Researcher: The site centres on a histidine, the one that HPr, the phosphocarrier protein of the phosphotransferase system, uses to relay a phosphoryl group. HPr is our target, and the binder is a nanobody, numbered sequentially along its chain.

Target: MVEQMVTIKNRAGIHARPAALLVQTASKFKSKIYIEKESDRINGKSIMGIITLGAGYDTNLKLIADGEDEQDALQALVHLFDSKFEED

Starting binder: QVQLQESGGGLVQAGGSLRLSCAASGSILSDYFMGWYRQAPGKQRELVAHSFGERLILYADSVKGRFTISRDNAKNTVYLQMNSLKPEDTAVYYCNALNSKYPSNLEFYWGQGTQVTVSS

Backbone model:
């Protein structure tokens, strides 16, 4: 199990499209994926869970990956946050 | 507010096909990301297919290659083509509209559902 803190840097936050990108990316990996906001942990492969999380700009989140490809999964997810979900 | 009405459900033998329709009224489809979800008795509602634009469509792993989401903007209708149906696909299928026009607006709209029953 590996984990890392990330910060939402796209101005619109985790709306429908960033949520779909997260699910699409997370679903490429065999590892279990979780996203944690404060004490709320949701399944990172659940589109409804991520949308309901409703995390806005500048919010800190913990990414958690647990499985055989956990390092690759975590790196791919961190990259989405670093690239602002492909939103300029 | 958009209103959604599903149709096309029914009883079908395993290996068969159905096409579900979801007619939208009160608003236009281009303002929404459209999707299909399903709920079997005693289970949570789960994703089947949800389109987030032409290049980003999510499918549940259990339906990939068998189900296709599409839409007809002129008829203000979204479809789910379901092929190679299995008994495990038996559920109530719900149409979903997620606001796409205002990113900070995370409102969902659901239809009433249509029953799909797949017999062995």
């Amino acid at each position: 199990m590996v984990e890392q803190m990330v910060t939402i840097k796209n101005r619109a936050g985790i709306h429908a499209r960033p949520a779909a990108l997260l699910v699409q990316t997370a679903s490429k990996f065999k590892s279990k994926i979780y996203i944690e906001k404060e004490s709320d942990r949701i399944n990172g492969k659940s589109i409804m869970g991520i949308i309901t999380l409703g995390a806005g700009y500048d919010t800190n989140l913990k990414l958690i990956a647990d499985g055989e490809d956990e390092q690759d999964a975590l790196q791919a997810l961190v990259h989405l946050f670093d690239s602002k979900f492909e939103e300029d | 507010q958009v209103q959604l009405q599903e149709s096309g459900g029914g009883l079908v033998q395993a290996g068969g096909s159905l096409r579900l329709s979801c007619a939208a009224s009160g608003s236009i489809l281009s303002d929404y990301f459209m999707g299909w979800y399903r709920q079997a008795p005693g289970k949570q509602r789960e994703l089947v297919a949800h389109s987030f634009g032409e290049r980003l469509i999510l499918y549940a792993d259990s339906v990939k290659g068998r189900f296709t989401i599409s839409r007809d903007n002129a008829k203000n209708t979204v479809y789910l083509q379901m092929n190679s149906l299995k008994p495990e696909d038996t559920a109530v299928y719900y149409c979903n509209a997620l606001n796409s026009k205002y990113p900070s607006n995370l409102e969902f709209y659901w239809g009433q559902g249509t029953q799909v029953t797949v017999s062995s």

Modeller: That histidine is the target's H15, in a loop beside a largely nonpolar helical surface. Every structure and outcome here is computed, not measured in a laboratory. Each candidate carries replacements in the binder and is compared with the incumbent, the best design so far.

Researcher: Take L56I in CDR2, where the leucine rests on the target's A20, L21 and Q24. Is it predicted to be beneficial, detrimental or neutral?

Modeller: Neutral, so the incumbent stays. Isoleucine keeps A20 and L21 but drops Q24, and the binder's L47 leaves the target's I47. Those contacts seem dispensable here.

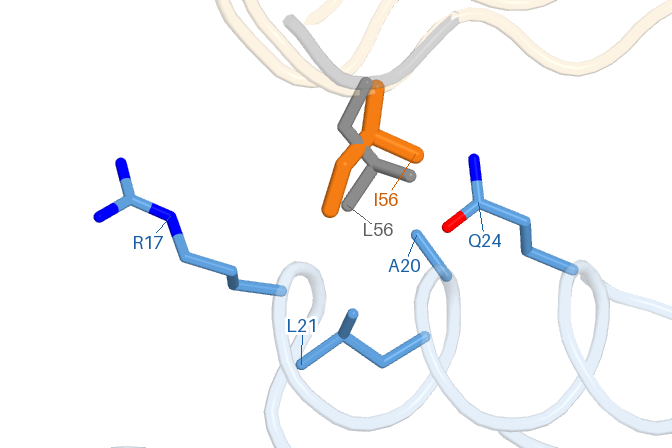
L56I near target R17, A20, L21 and Q24, with the old side chain gray, the new one orange and target residues blue. Throughout, dashed lines are the polar contacts of just the one model drawn; a bond that most other predictions lack is treated as absent in the text.

Researcher: In S100N/L106M, both in CDR3, the serine has no lasting contact and the leucine lies against the target's H15 and I51. Is affinity expected to rise or fall?

Modeller: It is expected to rise, and this becomes the incumbent. N100 stays unengaged, while M106 adds the target's A16. A flexible methionine may fit this spot better, though the two replacements aren't separated.

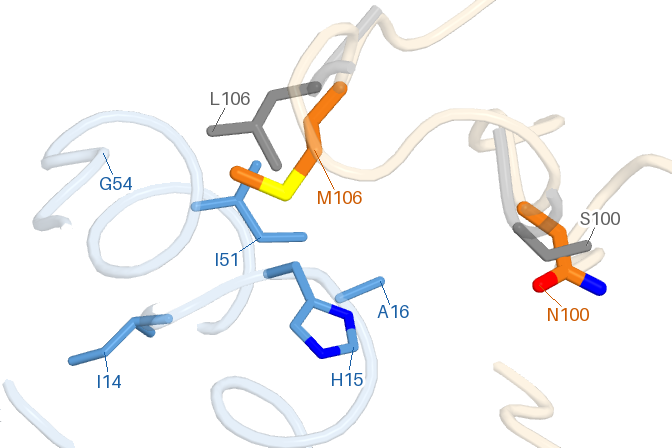
S100N/L106M with target I14, H15, A16, I51 and G54.

Researcher: What does P103N/F108I do to modelled binding? In CDR3, the proline meets the target's H15, and the phenylalanine covers its M48 and I51.

Modeller: It leaves modelled binding about unchanged, and neither is kept. N103 has no steady partner and I108 only grazes I51. The contacts don't explain why these losses cost so little.

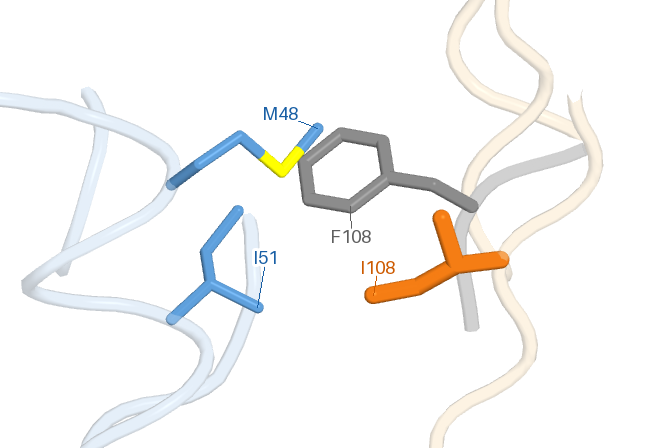
F108I with target M48 and I51.

Researcher: F33D/M106S replaces a CDR1 ring on the target's A16 and the methionine on its H15, A16 and I51. Would you agree that it binds better?

Modeller: No, it is predicted to bind worse. D33 only brushes A16 and R17, and S106 only brushes H15 and A16, although the binder's P103 picks up the target's A12. Losing nonpolar bulk probably hurts, but the blame can't be divided.

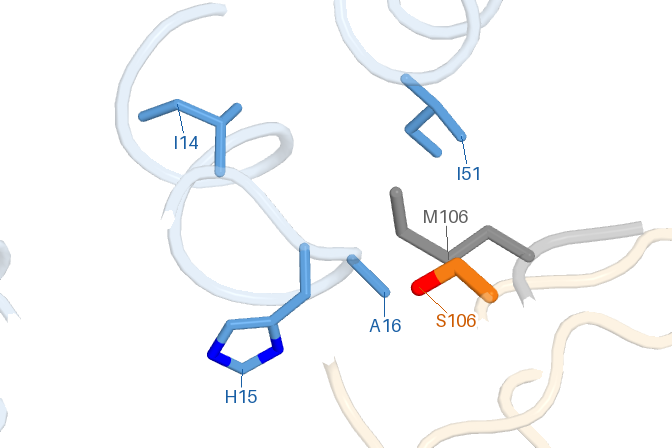
M106S with target I14, H15, A16 and I51.

Researcher: Which label fits L58Y? This CDR2 leucine sits among the target's A20, V23, Q24 and I47.

Modeller: Strongly detrimental, by prediction. The complex no longer settles into a reliable arrangement, so there are no new contacts to read. Tyrosine may be too large for a spot between two helices.

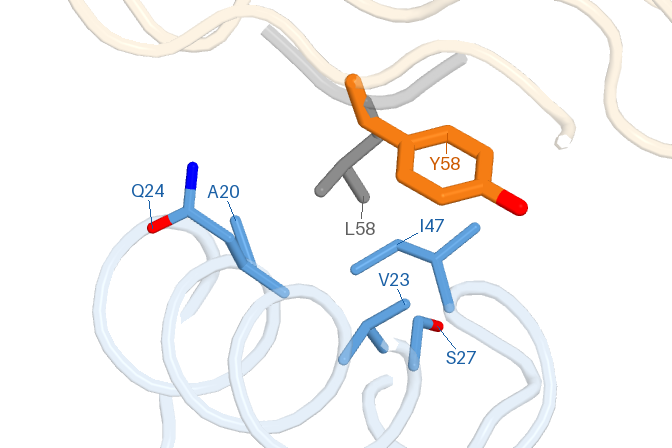
L58Y laid onto the earlier design's pose, with target A20, V23, Q24, S27 and I47.

Researcher: K101G removes a CDR3 lysine with no steady hold on the target. Does it gain or lose affinity?

Modeller: It gains a great deal of predicted affinity and becomes the incumbent. G101 itself just skims the target's H15. However, the binder's P103 gains the target's G13 and A55, while the binder's L98 leaves A16. Glycine allows backbone angles that other residues resist, which may let CDR3 seat its proline better.

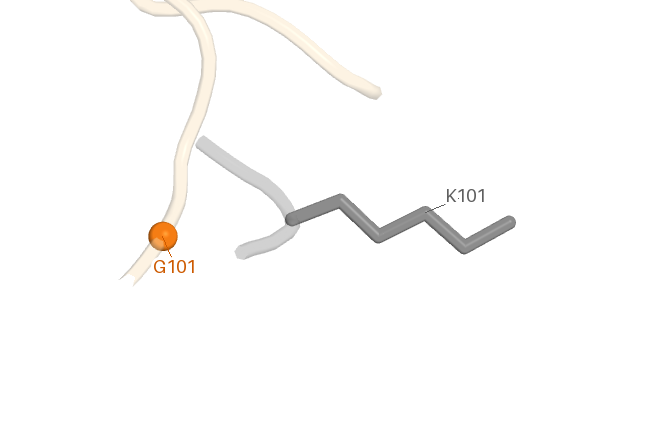
K101G, with the old binder laid onto the new pose.

Researcher: How does Y102P/M106I affect binding? The CDR3 tyrosine lightly touches the target's A12, and the methionine still contacts H15, A16 and I51.

Modeller: It impairs computed binding and is dropped. P102 has no stable contact, and I106 keeps H15 and I51 but loses A16. Either a stiffer loop or the shorter reach could be responsible.

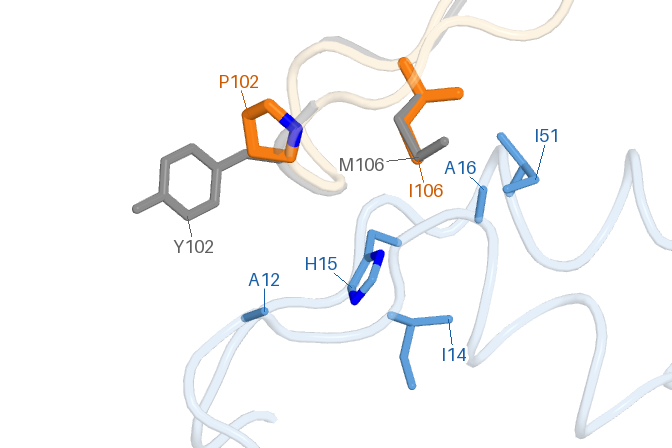
Y102P/M106I with target A12, I14, H15, A16 and I51.

Researcher: Suppose I claim that F52V/P103V is a better binder. F52, in CDR2, lies on the target's A16, A20 and I47, and P103 now nestles against its G13, I14, H15, G54 and A55.

Modeller: I disagree, since it is predicted to bind far worse. No trustworthy pose emerges. Two well-packed rings disappear together, and either loss might be enough.

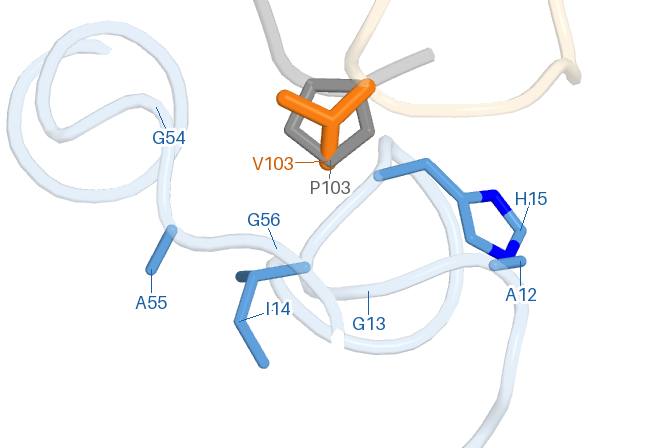
P103V with target G13, I14, H15, G54 and A55.

Researcher: How would you label F52M alone, replacing that ring on the target's A16, A20 and I47?

Modeller: Strongly detrimental in the prediction. M52 meets the target's R17 instead. The binder's F33 shifts from A16 to A20 and I47, and its H50 reaches I47, while its Y37 loses I47 and its L58 loses A20. The rigid ring seems to organise the packing around it.

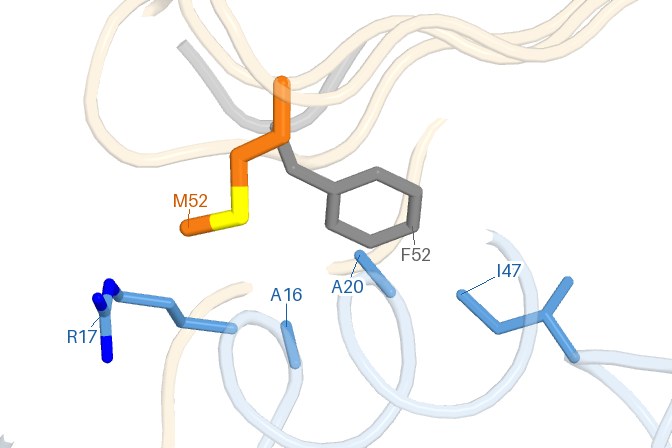
F52M with target A16, R17, A20 and I47.

Researcher: Does M106I by itself gain or lose affinity, given the methionine's hold on the target's H15, A16 and I51?

Modeller: It loses a lot of predicted affinity. I106 retains only I51, though the binder's L98 returns to A16. Isoleucine is nonpolar too, but it branches near the backbone and probably can't span the same distance. The penalty was smaller alongside Y102P, where the H15 contact survived.

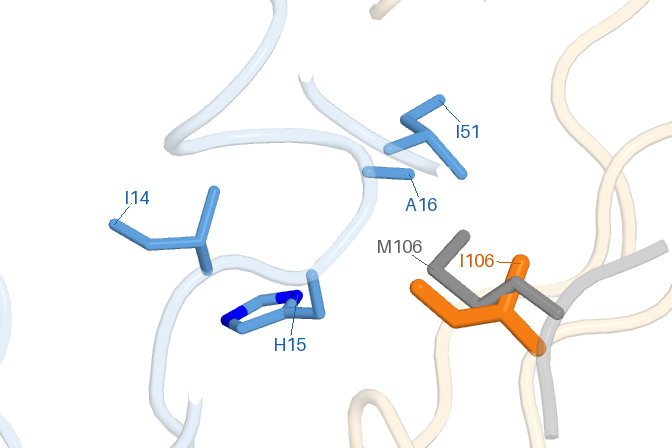
M106I with target I14, H15, A16 and I51.

Researcher: What does S104A do to binding? That CDR3 serine only skirts the target's G54.

Modeller: Predicted binding is essentially unchanged, so the incumbent stands. Alanine has no persistent contact, suggesting that the hydroxyl contributes little.

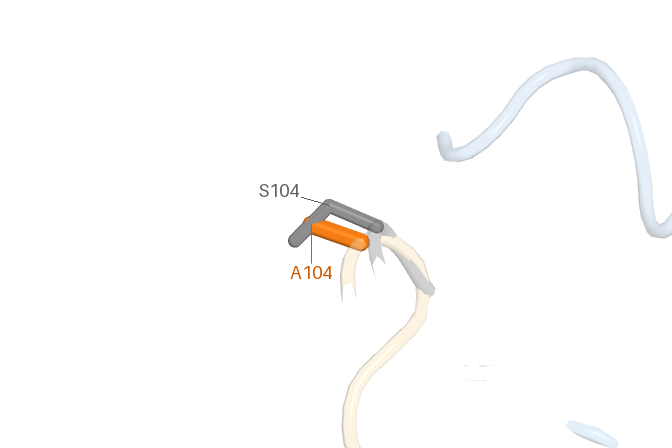
The S104A replacement in the binder.

Researcher: Is P103G a better binder? It removes the ring lying on the target's G13, I14, H15, G54 and A55.

Modeller: No, it is modelled as far worse. Glycine holds none of those contacts, and the binder's Y102 moving onto the target's A12 and H15 doesn't compensate. Proline likely supplies both a compact surface and a fixed bend. P103N was tolerated alongside F108I, but that was before K101G, when the proline touched less.

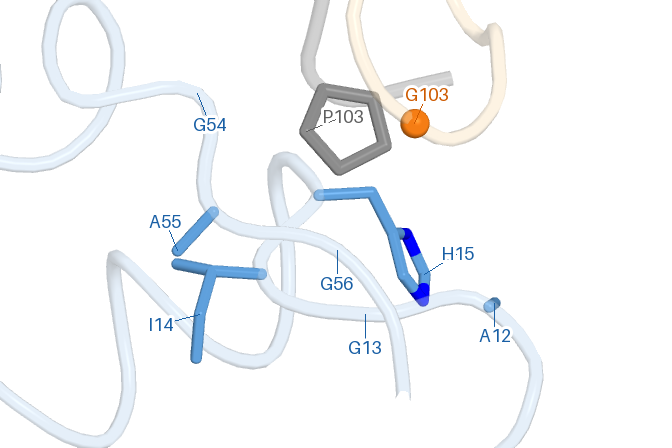
P103G with target G13, I14, H15, G54 and A55.

Researcher: Choose a label for P103G/M106V, replacing the proline on those target loops and the methionine on the target's H15, A16 and I51.

Modeller: Strongly detrimental, as computed. G103 is disengaged and V106 reaches only I51. The binder's L98 gains A16 and its Y102 gains A12 and H15, while its Y37 loses I47. P103G alone is already very costly, so valine's share is unclear.

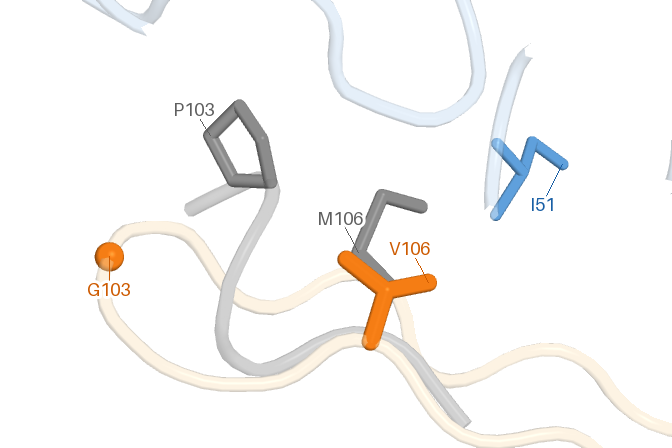
P103G/M106V, with the old binder laid onto the new pose and target I51 drawn.

Researcher: In R55D/S104A, the CDR2 arginine has no regular partner and the serine grazes the target's G54. Is affinity gained or lost?

Modeller: Gained, according to the prediction, and both replacements enter the incumbent. D55 forms a salt bridge with the target's R17, which also gains a backbone hydrogen bond with the binder's F52 and packing from its L56. A104 merely brushes G54. Since S104A alone was neutral, the likely cause is turning a like charge near R17 into an opposite one.

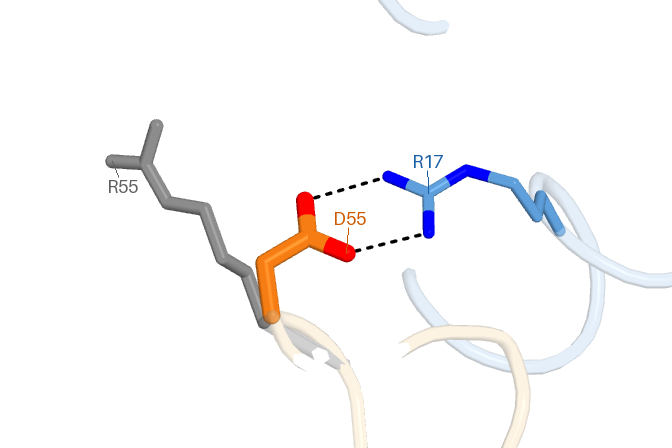
R55D with target R17.

Researcher: What happens to binding with L58I, at the leucine among the target's A20, V23, Q24 and I47?

Modeller: Modelled binding is impaired. Isoleucine keeps A20 and Q24 but misses V23 and I47. With tyrosine also unfavourable, this spot appears to select for leucine's shape as well as its size.

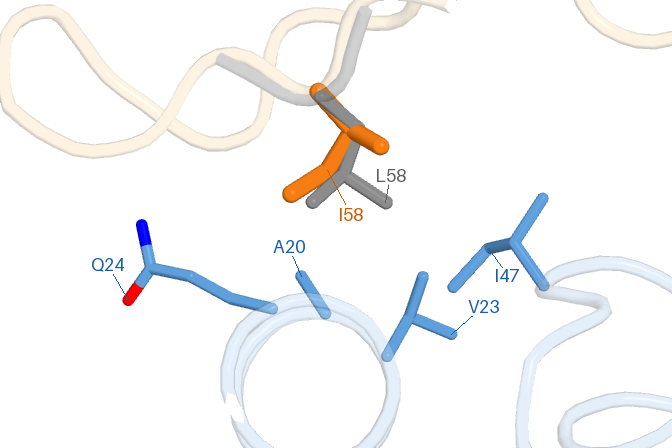
L58I with target A20, V23, Q24 and I47.

Researcher: I propose that I28S/P103G binds better. I28, in CDR1, has no steady contact, and P103 still sits on the target's G13, I14, H15, G54 and A55.

Modeller: The prediction disagrees and rates it worse. S28 is also unengaged, and G103 only skims G54. The binder's Y102 gains the target's A12 and H15, but its M106 loses A16. Given P103G alone, the missing proline is the likely cause.

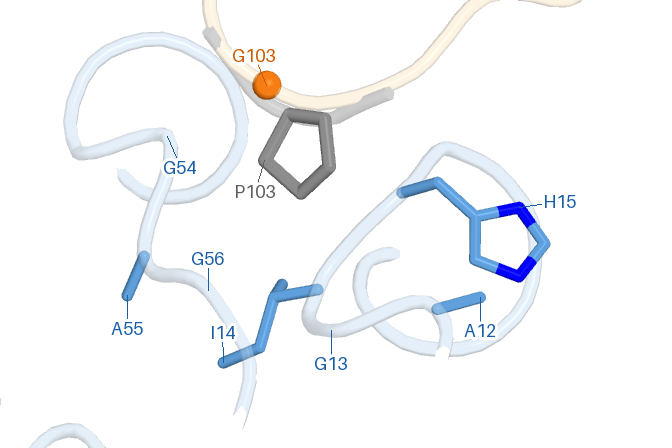
P103G with target G13, I14, H15, G54 and A55.

Researcher: What label goes on F52M/F108Y? F52 contacts the target's A16, A20 and I47 and hydrogen-bonds to R17 through the backbone, while F108 covers the target's M48 and I51.

Modeller: The predicted effect is strongly detrimental. M52 keeps the packing partners but loses the hydrogen bond, Y108 keeps only M48, and the binder's Y102 gains the target's A12. F52M was damaging on its own earlier, so this says little about the tyrosine.

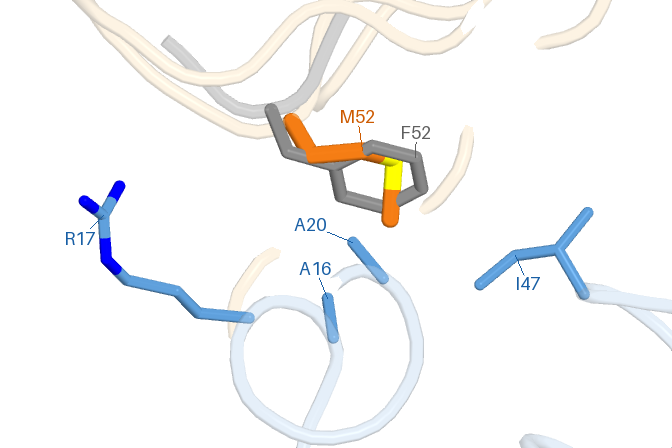
F52M with target A16, R17, A20 and I47.

Researcher: Does P103Y gain or lose affinity, with a larger ring replacing the proline on the target's G13, I14, H15, G54 and A55?

Modeller: It loses predicted affinity. Tyrosine lies on the target's G54, A55 and G56, giving up G13, I14 and H15. It apparently covers one loop where proline bridges both.

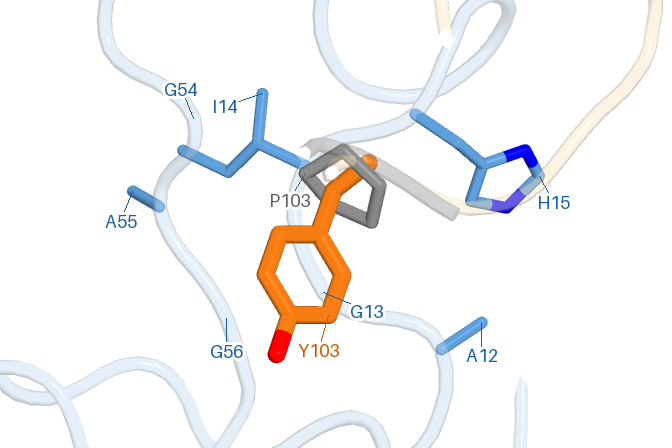
P103Y with target G13, I14, H15, G54, A55 and G56.

Researcher: And what does A104H do to binding, where alanine only brushes the target's G54?

Modeller: It leaves computed binding about the same, and the incumbent stays. Histidine touches G54 just as lightly, so this position probably lies at the rim.

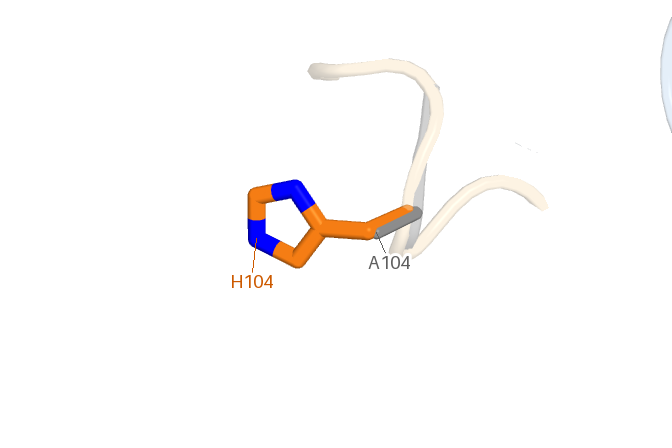
The A104H replacement in the binder.

Researcher: Which design comes out best overall?

Modeller: The one carrying R55D/S100N/K101G/S104A/L106M. It is predicted to bind far better than the start, with a confidently modelled interface.

Final binder: QVQLQESGGGLVQAGGSLRLSCAASGSILSDYFMGWYRQAPGKQRELVAHSFGEDLILYADSVKGRFTISRDNAKNTVYLQMNSLKPEDTAVYYCNALNNGYPANMEFYWGQGTQVTVSS

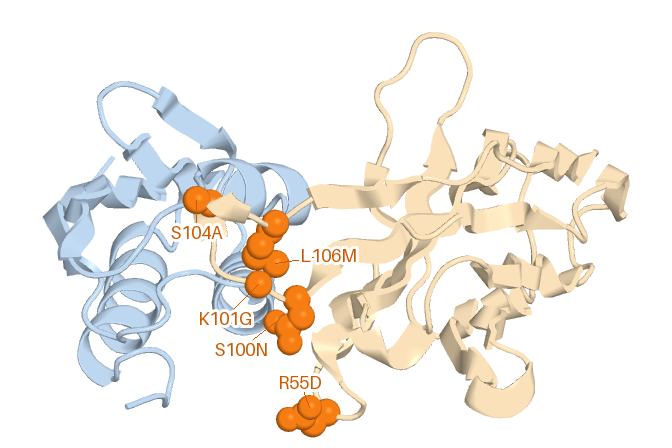
The whole final complex, with the target pale blue, the binder pale orange and side chains that differ from the start as orange spheres.

Researcher: So what does this target want from a binder?

Modeller: The predictions favour closely fitted nonpolar side chains, with one complementary charge. On the target's helices, they favour the binder's aromatic F52 over A16, A20 and I47, its L58 beside V23, and its acidic D55 facing R17. Around the target's H15, they favour a long, flexible M106 reaching A16 and I51, and a compact P103 bridging the two loops, helped by glycine at binder position 101.

The binder's F33, Y37, L98, F108 and W110 complete the packing on the target's A16, I47, M48 and I51, though none is tested alone. Binder position 104 is permissive, and 56 accepts isoleucine. The predictions argue against methionine at 52, tyrosine or isoleucine at 58, early branching at 106, a positive charge at 55, and losing P103 once it is seated between the target's loops.